# Fitting an antibody to a bacterial DUF4258 protein

A site that places charged groups beside exposed hydrocarbon poses a chemical problem: a binder has to cover the nonpolar surface while offering partners to the polar groups that it strips of water. An antibody Fv faced this problem on a bacterial DUF4258 domain-containing protein. All structures described here were predicted by computer, and all outcomes were calculated from their interfaces rather than measured.

Target sequence: MQIVWTKHAQERQQQWEERLRITREEVEAALTNPQQIIVEDDVLVAQIKRGNGLLRVPFVEIGKTRRILTLYWTNQVKRYWQENTDES

Starting antibody: VH: QVQLVQSGAEVKKPGASVKVSCKASGYTFTDYYMHWVRQAPGQGLEWMGYIEAKSGDTNYHQNFKDRVTMTRDTSISTAYMELSRLRSDDTAVYYCARGNRGLPFDIGFSPWGQGTTVTVSS VL: DIVMSQSPSSLSASVGDRVTITCKSSQSLYDDGIDLNLLAWYQQKPGKSPKLLIYWAIIRKSGVPDRFSGSGSGTDFTLTISSLQPEDFATYYCQQYYSGYTFGQGTKLEIK

Numbering is sequential along each chain and follows no antibody convention. Antibody residues are marked VH or VL, and unmarked residues belong to the target. Each variant was compared with the parent sequence, meaning the best design up to that point.

In the starting model, CDR-H3 lay across V43, P58 and L69, CDR-L1 met the backbone of K7 and H8, and CDR-L2 covered V60. The acidic loop residues D41 and D42 formed salt bridges with VH R98 and VL K61, respectively.

## CDR-H3 beside the H8 helix

The calculation favored VH L103Y, in CDR-H3, and this variant became the parent sequence. The leucine had no consistent partner, whereas the tyrosine packed against H8, probably because its longer, flat side chain could reach the histidine ring. Elsewhere, VH I107 gained contact with D41, while VH P104 left P58, VH F105 left V45, and VL D32 lost its salt bridge to K7.

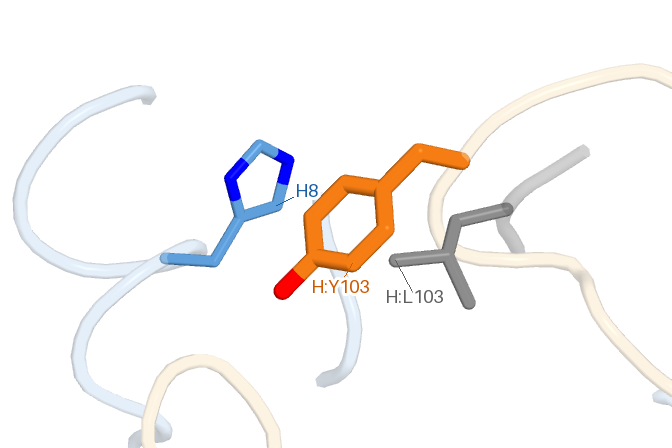
VH L103Y beside H8, with the old side chain in gray, the new one in orange and the target in blue. In every panel, a dashed line is a polar contact in that particular model; some don't hold up in repeat predictions, and the text doesn't count them.

## The VL loops over V60 and D42

VL L36F, in CDR-L1, made little difference and was not kept. Where leucine had only grazed I62, R67 and L69, phenylalanine rested against V60, I62 and R67. Two polar contacts appeared nearby, but VL I59 lost its hold on V60, so the ring may partly have taken over a neighbor's packing.

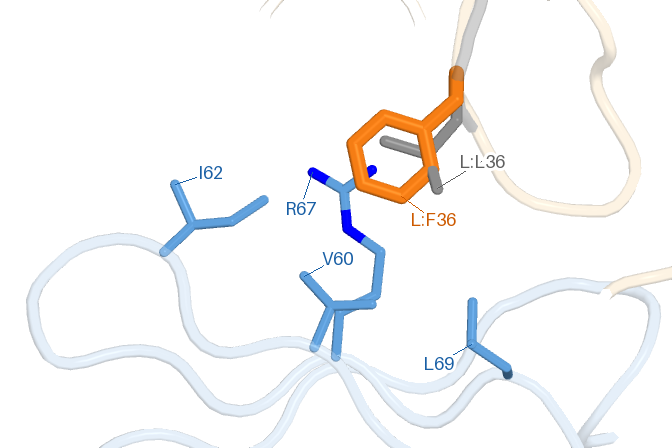
VL L36F with V60, I62, R67 and L69.

The calculation was indifferent to VL K61H, in CDR-L2, so lysine stayed. Histidine still packed against D42 but formed no salt bridge, as expected of a mostly uncharged side chain. The ion pair apparently added little, as often happens when water competes for the charges.

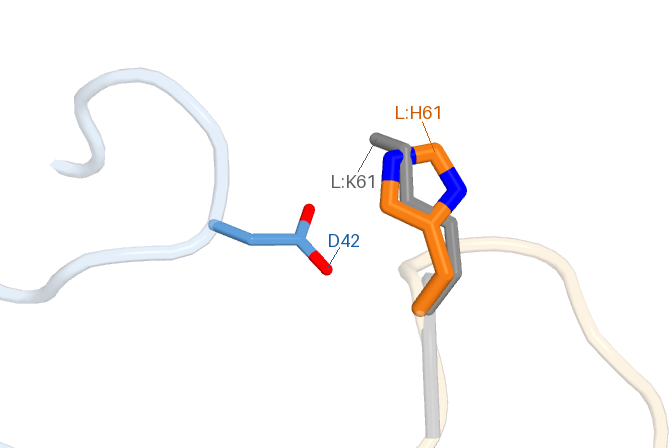
VL K61H beside D42.

VL W56M, in the same loop, was disfavored. Tryptophan had covered V60 and L69, while methionine made no lasting contact. A flexible chain probably could not replace the broad, rigid ring over these hydrocarbon side chains, even with new packing by VL L36 and VL I59.

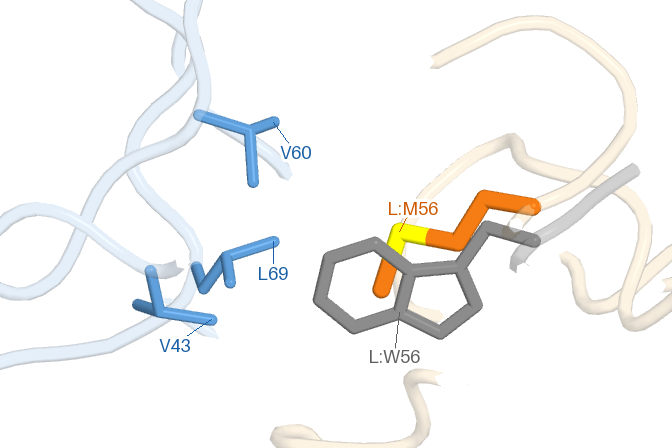
VL W56M with V43, V60 and L69.

## CDR-H3 and its surroundings

The paired substitutions VH Y103T/VL K61R were strongly disfavored by the calculation. The short threonine lost the contact with H8, while arginine preserved both the packing and the salt bridge at D42. VH P104 also left L69, and VH R101 lost a salt bridge to D41. These changes made threonine the likelier cause, although neither substitution was tested alone.

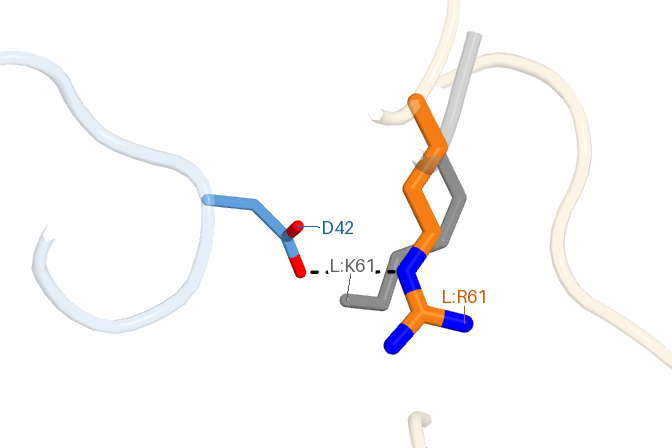
The VL K61R substitution beside D42.

VH P104G, in CDR-H3, was heavily disfavored. Proline had nestled against H8, L69 and T70, and glycine held none of them. Its neighbors suffered too, with VH Y103 moving from H8 to P58 and VH F105 leaving V43 and P58. Because proline restricts the backbone and glycine frees it, the ring probably supplied loop shape as well as nonpolar surface.

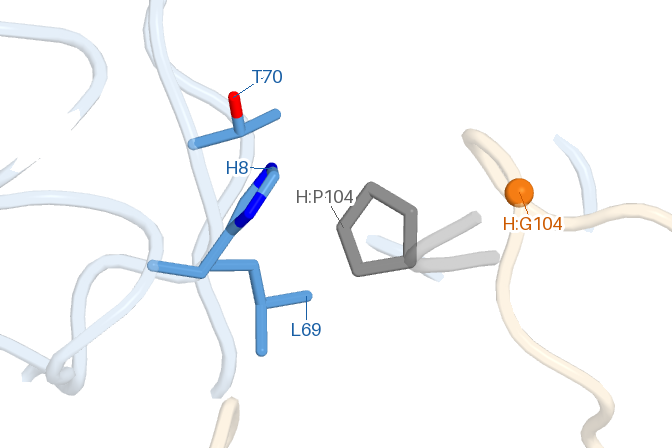
VH P104G with H8, L69 and T70.

## VH positions outside the contact surface

VH K54E, a charge reversal in CDR-H2, was favored and joined VH L103Y in the parent sequence. Neither lysine nor glutamate touched the target consistently. VL Y55 gained a hydrogen bond to D42, while D41 lost its hydrogen bond with VH Y32 and its salt bridge with VH R101. These contacts did not explain the gain, though longer-range electrostatics may have contributed.

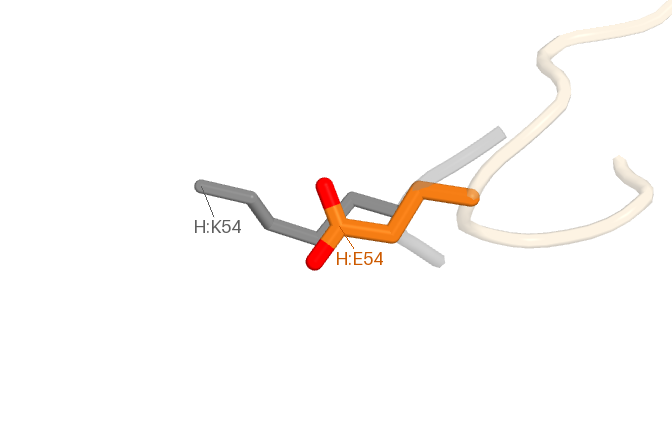
VH K54E, with no target residue close enough to draw.

With VH S110D, in CDR-H3, the result was essentially unchanged, and serine was retained. Neither residue engaged the target. The bonds from VH Y32 and VH R101 to D41 returned without evident benefit, suggesting that they were not decisive.

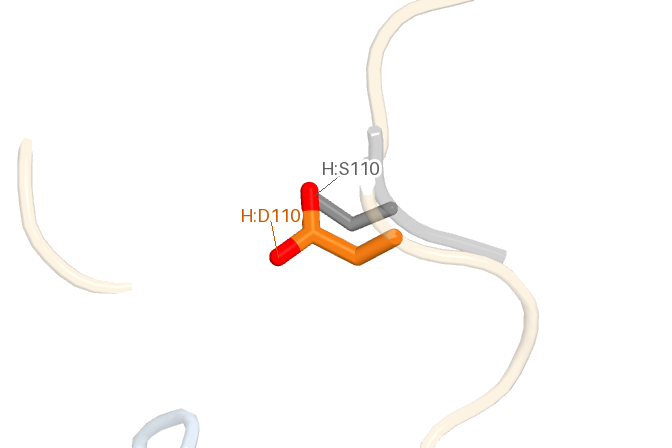
VH S110D, with no target residue near enough to be shown.

## The loops around K7, H8 and L69

The calculation strongly disfavored VL I34S, in CDR-L1. Isoleucine had packed against T6 and L69, and with serine the antibody could not be placed reliably on the target. A small polar group may have removed a hydrophobic anchor, but the uncertain model allowed no reading of new contacts.

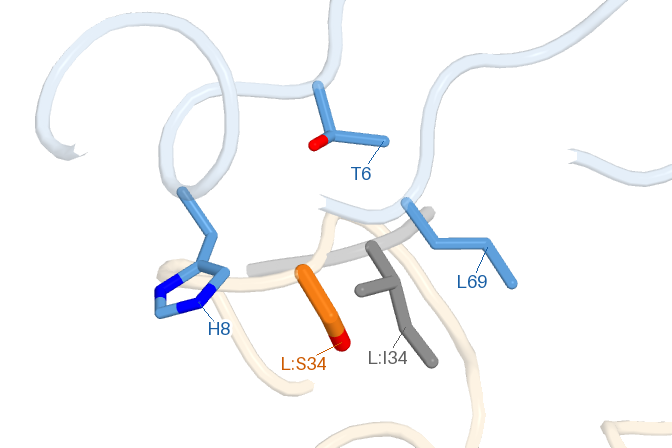
VL I34S with T6, H8 and L69.

VH I107Y/VL G33E, which altered CDR-H3 and CDR-L1 together, was disfavored by a wide margin. Tyrosine packed against V43, whereas isoleucine had lain on D41. Glutamate kept glycine's backbone hydrogen bonds to K7 and H8 and added packing on K7, but it brought a negative charge close to E11. VL I34 also lost L69. Charge repulsion and the bulkier ring were both plausible causes, and this variant could not separate them.

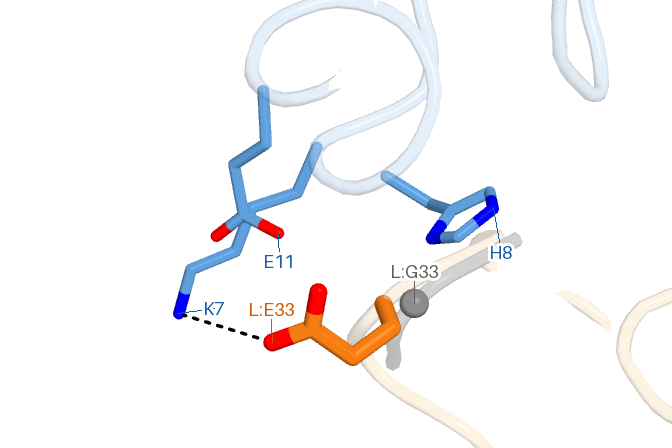
The VL G33E substitution with K7, H8 and E11.

## CDR-H3 between L69 and the acidic stretch

VH P104M was sharply disfavored. Methionine reached V43 but gave up proline's contacts with H8, L69 and T70, and VH Y103 again left H8. Since both glycine and a larger nonpolar residue fared poorly, the position seemed to need proline's particular geometry.

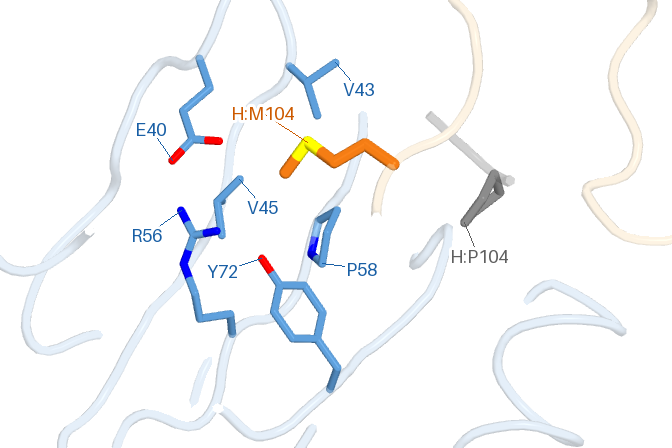
VH P104M, with the old binder laid onto the new pose, among E40, V43, V45, R56, P58 and Y72.

VH R101Y, earlier in CDR-H3, was also strongly disfavored. Arginine had formed a salt bridge with E40 in the parent sequence, while tyrosine found no stable partner. A long, positive hydrogen-bond donor probably suited this acidic stretch better than a neutral ring, and a new salt bridge from VL K61 to D41 did not compensate.

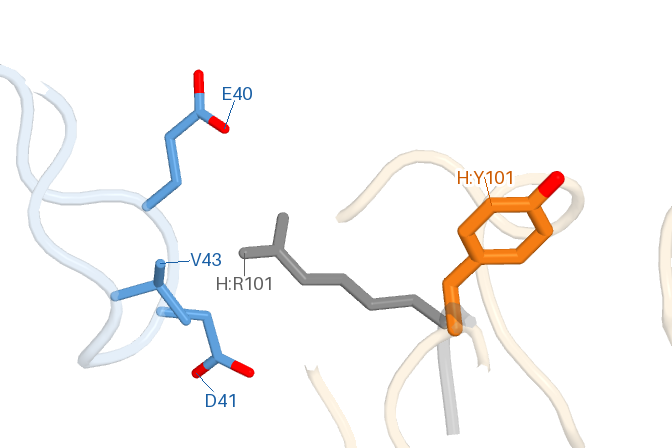
VH R101Y with E40, D41 and V43.

The calculation heavily disfavored VH R101K/Y103L. Lysine kept the positive charge but lost the bridge to E40, leucine lost H8, and VH I107 came away from D41. Leucine had already fared worse than tyrosine here, so lysine's share was uncertain, though its lack of contact suggested that charge alone could not reproduce arginine's role.

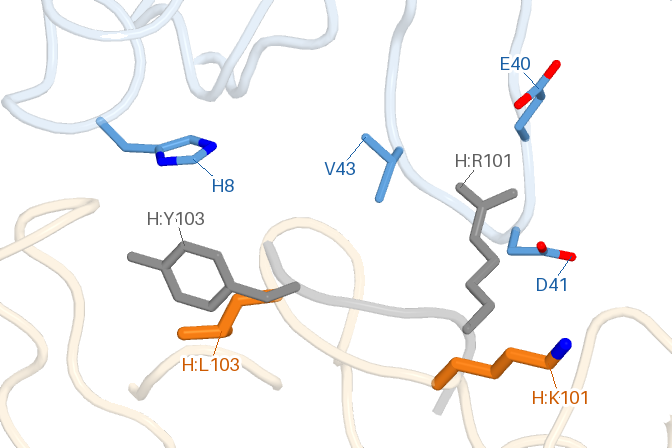
VH R101K/Y103L with H8, E40, D41 and V43.

## The strand surface at P58, V60 and I62

VL L36F, tried again now that VH K54E was present, was once more neutral and was set aside. Glancing contacts became packing on V60, I62 and R67, but VL I58 left I62, VH F105 left V43, and VL Y55 lost its bond to the D42 backbone. Local gains again seemed to be offset elsewhere.

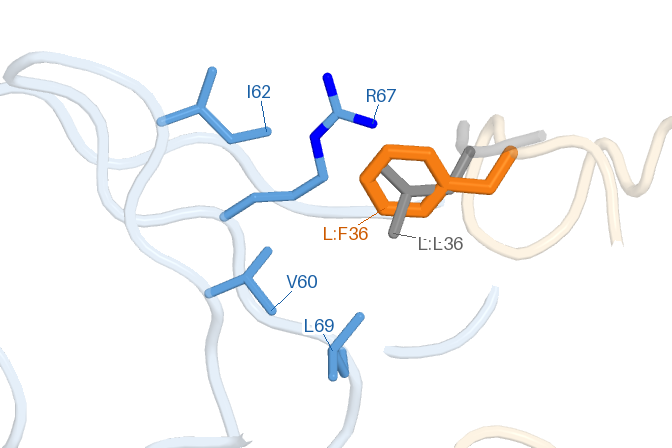
VL L36F among V60, I62, R67 and L69.

VH F105L/VL I59F, in CDR-H3 and CDR-L2, was favored by the calculation and carried forward. Leucine kept P58 and exchanged V43 for L69, while the new VL phenylalanine kept V60 and extended to I62, which VL I58 released. VH R101 traded its E40 salt bridge for packing on D41 and a hydrogen bond to that residue's backbone, so the bridge itself appeared dispensable. Redistributing nonpolar bulk may have improved the fit, but neither substitution could be credited alone.

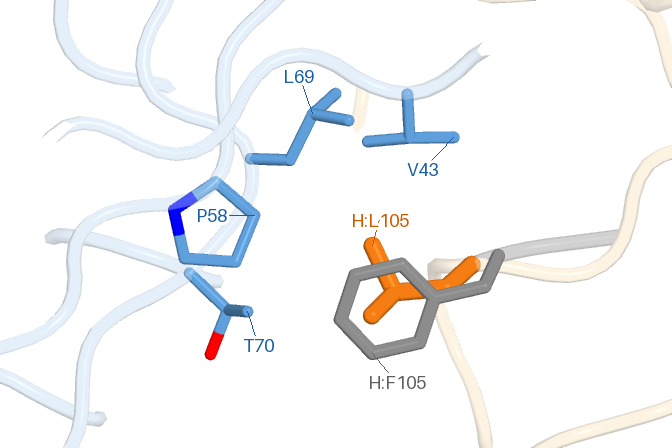
The VH F105L substitution with V43, P58, L69 and T70.

## The interface as a whole

The best design combined VH K54E/L103Y/F105L with VL I59F. The calculation strongly favored it over the starting antibody, and its interface was predicted with confidence.

Final antibody: VH: QVQLVQSGAEVKKPGASVKVSCKASGYTFTDYYMHWVRQAPGQGLEWMGYIEAESGDTNYHQNFKDRVTMTRDTSISTAYMELSRLRSDDTAVYYCARGNRGYPLDIGFSPWGQGTTVTVSS VL: DIVMSQSPSSLSASVGDRVTITCKSSQSLYDDGIDLNLLAWYQQKPGKSPKLLIYWAIFRKSGVPDRFSGSGSGTDFTLTISSLQPEDFATYYCQQYYSGYTFGQGTKLEIK

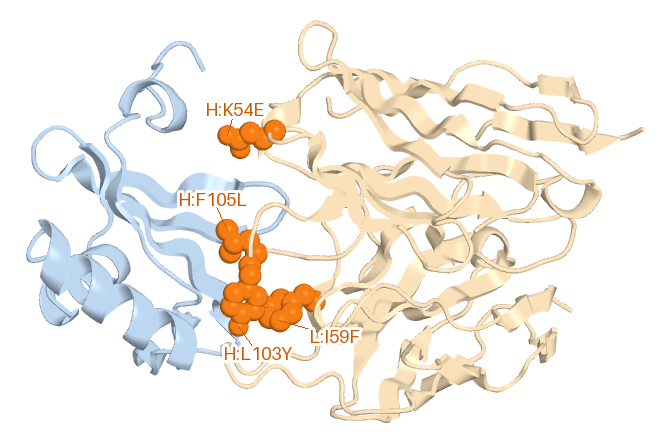
The whole final complex, with the target in pale blue, the antibody in pale orange and the side chains that differ from the start as orange spheres.

The predictions favored closely fitted nonpolar side chains around L69: proline at VH 104, isoleucine at VL 34 and tryptophan at VL 56. They also favored tyrosine at VH 103 against H8 and, as a pair, VH L105 and VL F59 along the surface from P58 to I62.

At the acidic stretch from E40 to D42, the preferred residue at VH 101 was arginine, which in the final model bonded to the backbone of E40 and D41. VH R98 and VL K61 supplied salt bridges nearby, although VL 61 tolerated histidine. VL G33 paired with the backbone of K7 and H8, and VH D31, never varied, bridged to R79. Glutamate was preferred to lysine at VH 54 for reasons the contacts left open.

The predictions argued against replacing the CDR-H3 proline, trimming the VL side chains over L69 and, less certainly, placing an acid beside E11. Extra bulk at VL 36 earned nothing, a reminder to weigh each new contact against what its neighbors lose.